A histidine on a helix, beside an exposed strand, marks this site on acyl-CoA thioesterase from Actinomycetota. A 66-residue minibinder meets it with a strand and a helix of its own.

Target: MHDTPIHVRWAELDPYGHVNHSTYLSYLEHGRIDTLDRIGWGMDRLSAAGFQVVVVRADIRFRRPATAGDDLIVTTGVIETRGASTVWGQRITRDEEVVVEATITTAATTLAGRPTRIPDDLREAIAALTS

Starting binder: QDERFRIEFTFIDSKGNGVPDKVEPKLTSEAKKGDPEAELAYKQLKAYAEAKAKEYEERAREAARQ

Structure prediction before any mutation:
Amino acid sequence: MHDTPIHVRWAELDPYGHVNHSTYLSYLEHGRIDTLDRIGWGMDRLSAAGFQVVVVRADIRFRRPATAGDDLIVTTGVIETRGASTVWGQRITRDEEVVVEATITTAATTLAGRPTRIPDDLREAIAALTS
Amino acid sequence: QDERFRIEFTFIDSKGNGVPDKVEPKLTSEAKKGDPEAELAYKQLKAYAEAKAKEYEERAREAARQ
Repeated sequence: MHDTPIHVRWAELDPYGHVNHSTYLSYLEHGRIDTLDRIGWGMDRLSAAGFQVVVVRADIRFRRPATAGDDLIVTTGVIETRGASTVWGQRITRDEEVVVEATITTAATTLAGRPTRIPDDLREAIAALTS
Repeated sequence: QDERFRIEFTFIDSKGNGVPDKVEPKLTSEAKKGDPEAELAYKQLKAYAEAKAKEYEERAREAARQ
């Protein structure tokens, strides 16, 4: 599991004074990007290798709202990896209390969008995150 | 810790080209029927997912020009 800190900004609030629900998806995406960066496969390297990673399924469970000034932790892990797809288990916490839980499925495609096999060293690096 | 509501969406490749271009969102918490905050969340997430599918399609178009 990898932890990514997020500080909630005023501009991210909805009319109820809570973080816009779609903004949580951006936080979750940042957590996945940060995790890939940590294993040496950041967005620049993926693009240079001719790949992109797209979301194909999301299951988002909202437990508590966040508000401006909150310090959040996005915790990111890999549940499973198959060929070109990865199932991510993620959660967002504030002071160890769960705000959001998510299961996100991504797939690797070429930059033109064709499904593709990811490089073996990337697949192995992602698989090593599975615990 | 009870969930307040749960939203699922699946991205659809309606053209068969490997690039998702549509989404099927659903609100799966029965306790949230008629709840204005859950309805707002559904709208916000649907809009996000549609924008994301558009972004993927635009990337594919740009790559095809190269």

All structures and binding effects here are computed; no binder was made or tested. Each step mutates the baseline, the best binder so far.

## Step 1: Loop and helix

Problem: What follows from P to V at position 20 and Y to K at 48?

Solution: Predicted binding barely changes, so the baseline stays. Position 20 loses target V54. The lysine keeps the tyrosine's contacts with target S22 and L25, probably through its long carbon chain, and hydrogen-bonds to S26.

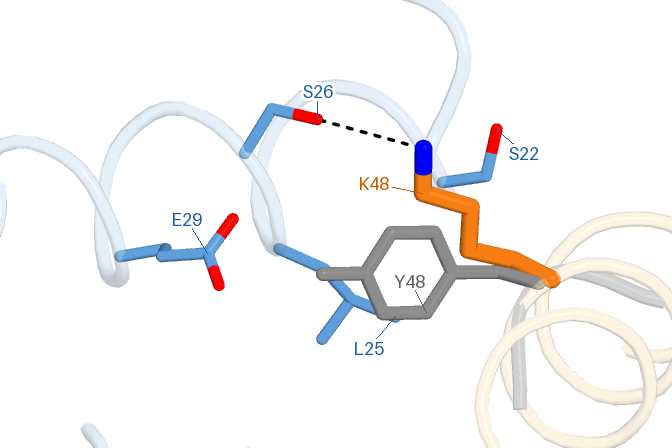
Y (gray) to K (orange) at position 48, with target S22, L25 and S26 (blue). Here and below, any dashes link polar atoms that lie close in one sampled model; the text follows the consensus of the predictions, so the two can differ.

## Step 2: Acidic residues

Problem: Do Q to E at position 1 and E to D at 3 matter?

Solution: The predicted effect is neutral, and neither is kept. Both gain polar contacts with target R63, including a salt bridge from the aspartate, but water may compete for these.

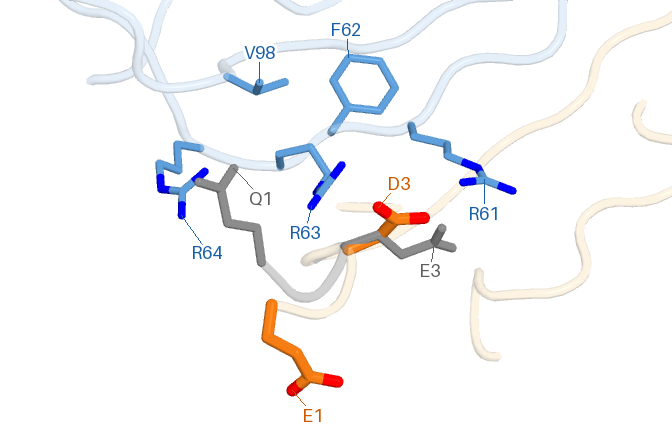
Q to E at position 1 and E to D at 3, near target R61 and R63.

## Step 3: Strand and loop

Problem: What about F to M at position 11 and V to T at 19?

Solution: The score is similar, and the baseline stands. Contacts with target V55 and G113 fade, while methionine preserves the backbone hydrogen bond to V56.

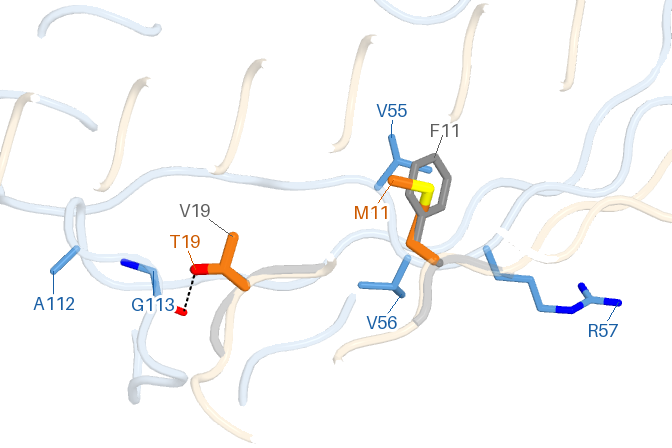
F to M at position 11 and V to T at 19, near target V56 and G113.

## Step 4: Polar side chains

Problem: How do T to N at position 10 and A to K at 60 fare?

Solution: They are expected neither to help nor to hurt, and are dropped. Asparagine still hydrogen-bonds to target R57, and lysine still rests against A112.

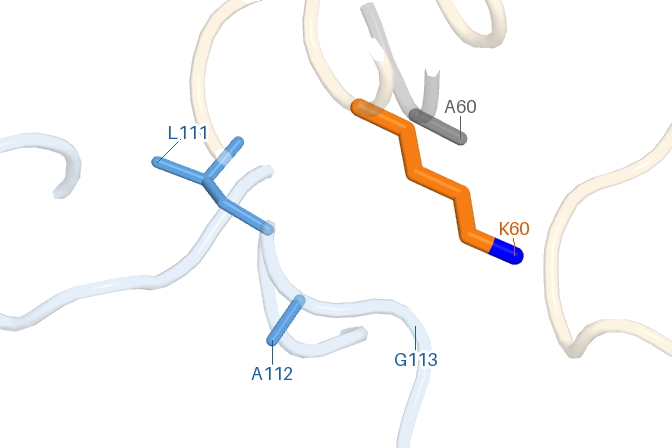
A to K at position 60, beside target A112.

## Step 5: Like for like

Problem: What comes of Q to N at position 1 and K to R at 52?

Solution: Predicted binding holds level, leaving the baseline in place. Arginine conserves the positive charge and the salt bridge to target E29. Position 1 had little contact to lose.

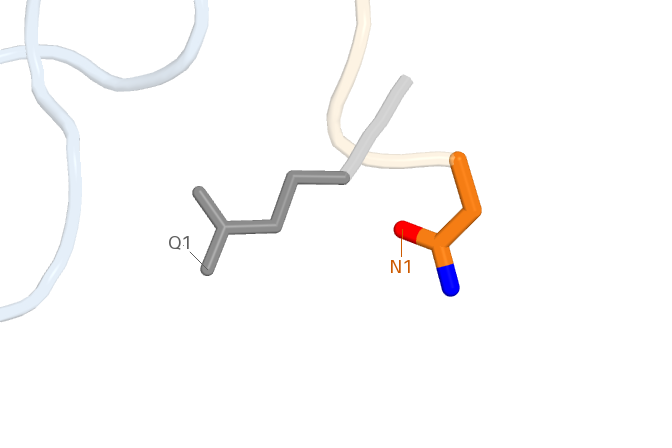
Q to N at position 1, with the old binder overlaid on the new pose.

## Step 6: Two amides

Problem: What happens with P to N at position 36 and L to Q at 40?

Solution: Little change is predicted, and neither is retained. The leucine's packing against target D14 and Y16 disappears, perhaps offset by a new hydrogen bond from binder E37 to target H21.

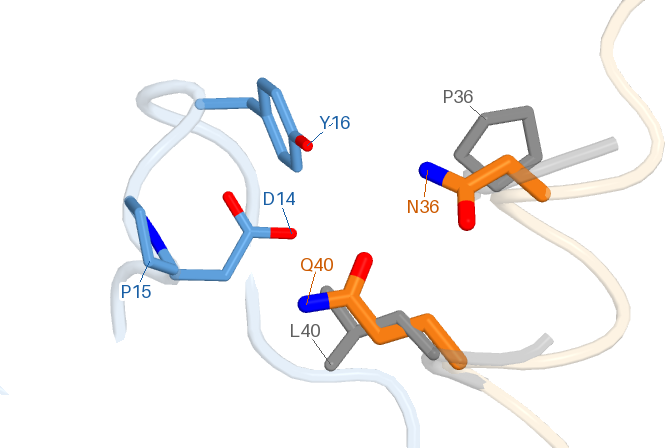
P to N at position 36 and L to Q at 40, near target D14 and Y16.

## Step 7: Along the helix

Problem: How about Y to M at position 56 and A to N at 60?

Solution: The variant scores like the baseline, which stays. Lacking a hydroxyl, methionine loses the hydrogen bond to target V55's backbone, but lies against Q52 and V54. Asparagine maintains contact with target A112.

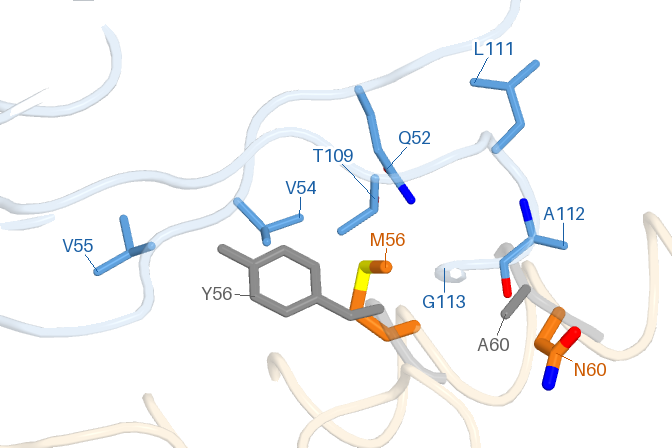
Y to M at position 56 and A to N at 60, near target V54 and A112.

## Step 8: Two polar positions

Problem: What do E to V at position 8 and Q to H at 44 do?

Solution: Their predicted effect is negligible, so both are dropped. Valine gives up a salt bridge to target R57 but removes a like charge near D59, possibly an even trade. Position 44 switches its hydrogen bonding from target H21 to N20.

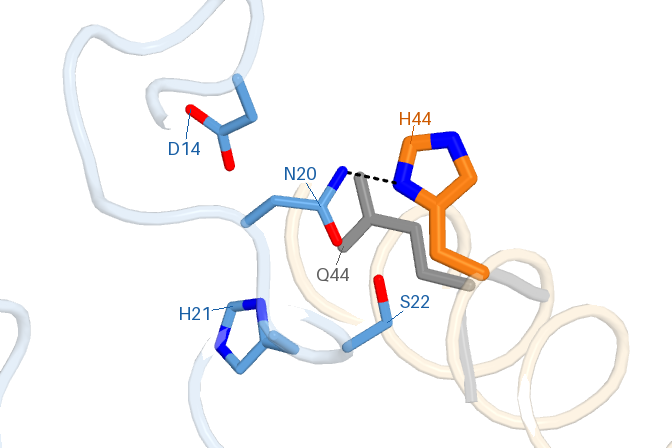
Q to H at position 44, beside target N20 and H21.

## Step 9: Side-chain length

Problem: Do E to D at position 37 and A to L at 60 alter binding?

Solution: Expected binding is much the same, and the baseline remains. The shorter acid loses its hydrogen bond to target H18, while leucine touches A112 as alanine did.

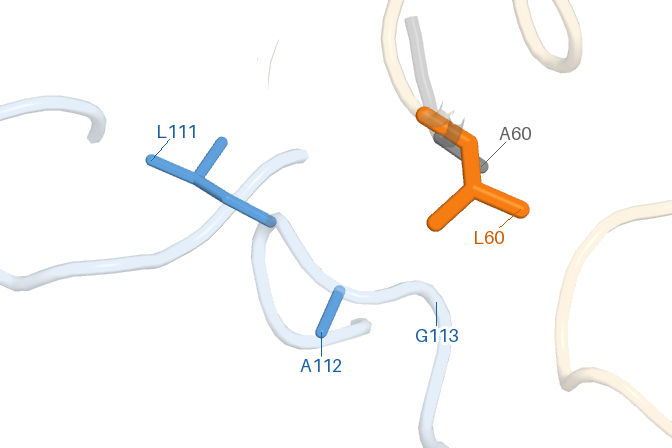
A to L at position 60, beside target A112.

## Step 10: Strand neighbors

Problem: What results from F to H at position 5 and R to K at 6?

Solution: The pair is neutral by the score and is not kept. Packing against target H21 and the salt bridge to D59 are lost. The backbone bond to target F62 survives and may matter more.

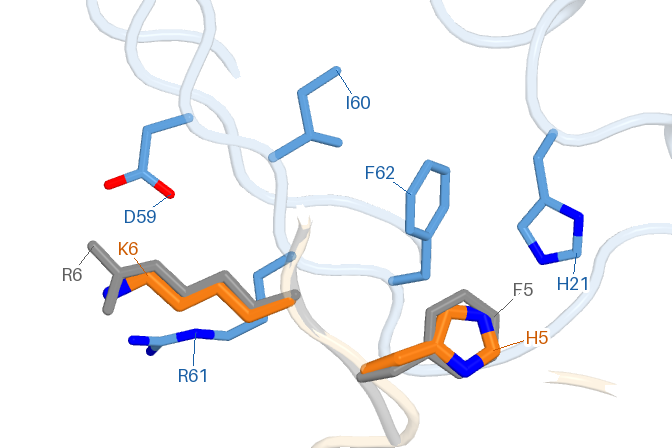
F to H at position 5 and R to K at 6, near target D59 and F62.

## Step 11: Nonpolar side chains

Problem: How do E to I at position 3 and L to F at 45 perform?

Solution: This is expected to be a far stronger binder and becomes the baseline. The pose shifts: position 3, previously at the fringe, takes over the backbone bond to target F62 from binder F5. Isoleucine's preference for strands may favor this pairing. At position 45, the ring gains target I60 and loses S22. This step cannot separate the two contributions.

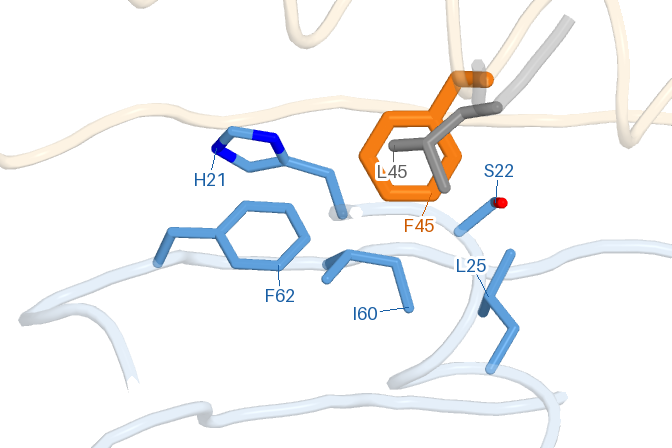
L to F at position 45, among target H21, L25, I60 and F62.

## Step 12: Moving bulk

Problem: What about F to T at position 11 and A to W at 63?

Solution: They are predicted to impair binding and are discarded. The small threonine loses the ring's contact with target V54, a plausible cause, while tryptophan reaches only the existing partners, target L111 and A112.

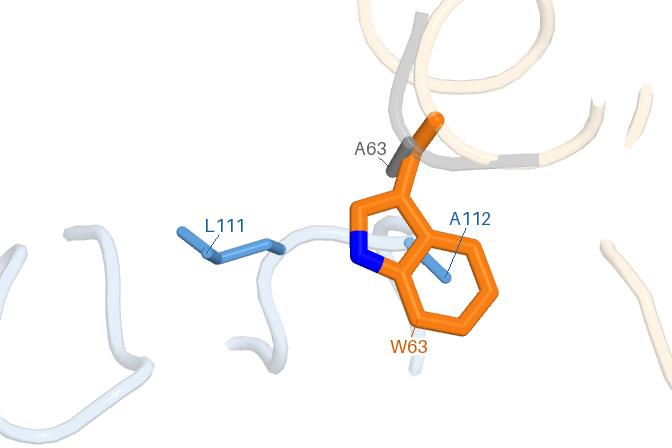
A to W at position 63, beside target L111 and A112.

## Step 13: Smaller helix residues

Problem: What follows from F to L at position 45 and K to A at 54?

Solution: The predicted effect is positive, and both enter the baseline. The restored leucine trades target L25 and I60 for S22, keeping H21 and F62. Position 54 has no lasting target contact either way. Alanine may steady the helix, but the contacts do not clearly explain the gain.

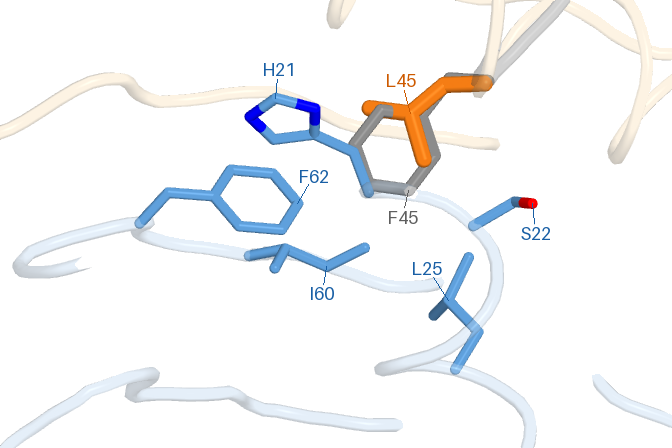
F to L at position 45, among target H21, S22 and F62.

## Step 14: Backbone freedom

Problem: Do P to K at position 20 and A to G at 41 matter?

Solution: The score hardly moves, and the baseline holds. Lysine, free of proline's ring, makes a backbone bond to target A112 and contacts G113 and R114. Glycine loses most of the contact with target H21, perhaps cancelling that gain.

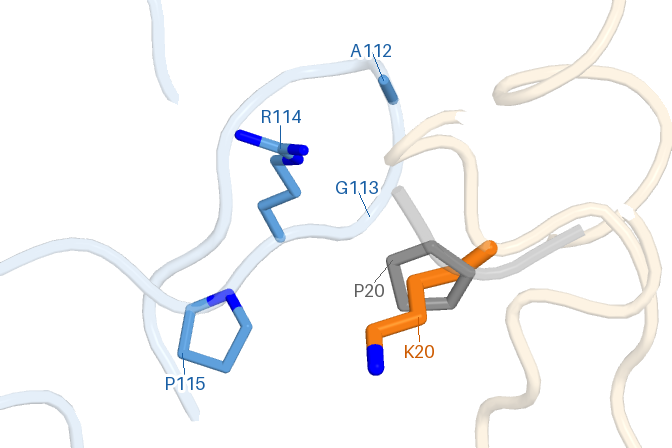
P to K at position 20, near target A112, G113 and R114.

## Step 15: Helix aromatics

Problem: How do L to F at position 40 and Y to K at 48 fare?

Solution: They are expected to hurt, so neither stays. Phenylalanine adds target D14 and P15, and lysine bonds to S26, but binder Q44 loses hydrogen bonds to target D14 and H21. The same lysine and loss of H21 bonds were tolerated in step 1, so the new ring or altered pose may contribute.

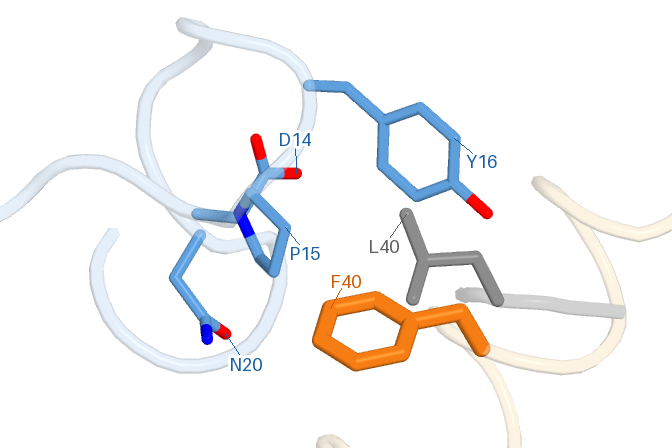
L to F at position 40, near target D14, P15 and Y16.

## Step 16: Larger side chains

Problem: What comes of F to W at position 5 and A to L at 63?

Solution: The variant is far inferior by the score and is set aside. The pose shifts, and tryptophan, hydrogen-bonded to target H21, takes the backbone bond to F62 from binder I3. This return toward the starting pairing may explain the loss, although position 63 also moves from target A112 to L111.

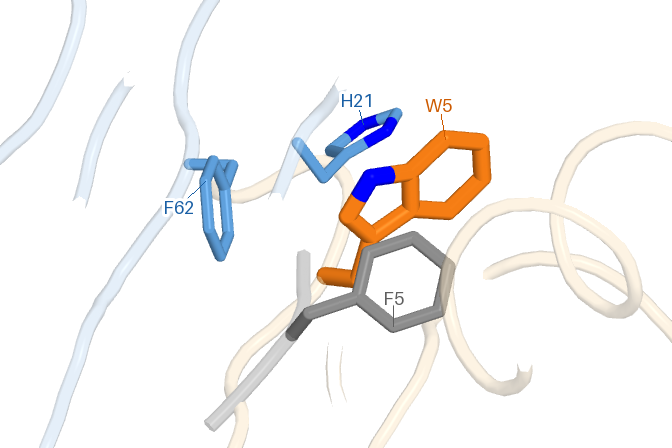
F to W at position 5, near target H21 and F62, with the old binder overlaid on the new pose.

## What the target wants

The best design comes from step 13. It differs from the start only by E to I at position 3 and K to A at 54, yet is predicted to bind far better, with a confidently modelled interface.

Final binder: QDIRFRIEFTFIDSKGNGVPDKVEPKLTSEAKKGDPEAELAYKQLKAYAEAKAAEYEERAREAARQ

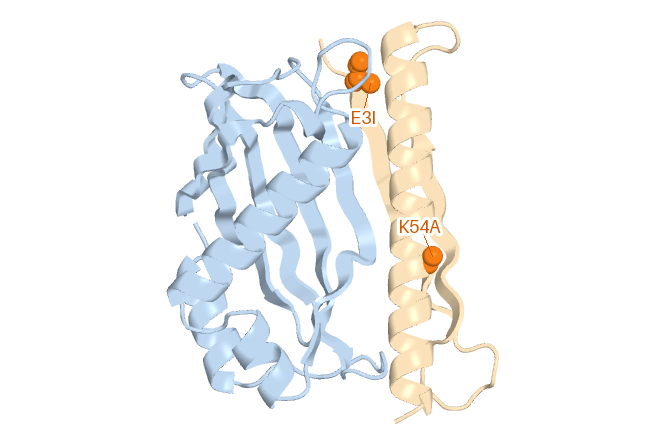
The final complex, with the target pale blue, the binder pale orange and changed side chains as orange spheres.

The predictions favor a binder strand whose hydrophobic I3, F5, I7 and F9 pair through their backbones with target F62, I60, A58 and V56, respectively. Binder F11 adds a large nonpolar contact with target V54 and V56.

On the binder helix, the favored design places A41, L45 and Y48 around target H21, S22 and L25, with polar Q44 bonding to target D14 and H21. Positive K52 meets target E29, aromatic Y56 covers target V54, and alanine suffices at position 54.

The predictions discourage tryptophan at binder position 5, threonine at 11 and phenylalanine at 40, though each was tried only alongside another mutation. Strand pairing appears to count for more than extra contacts at the edges.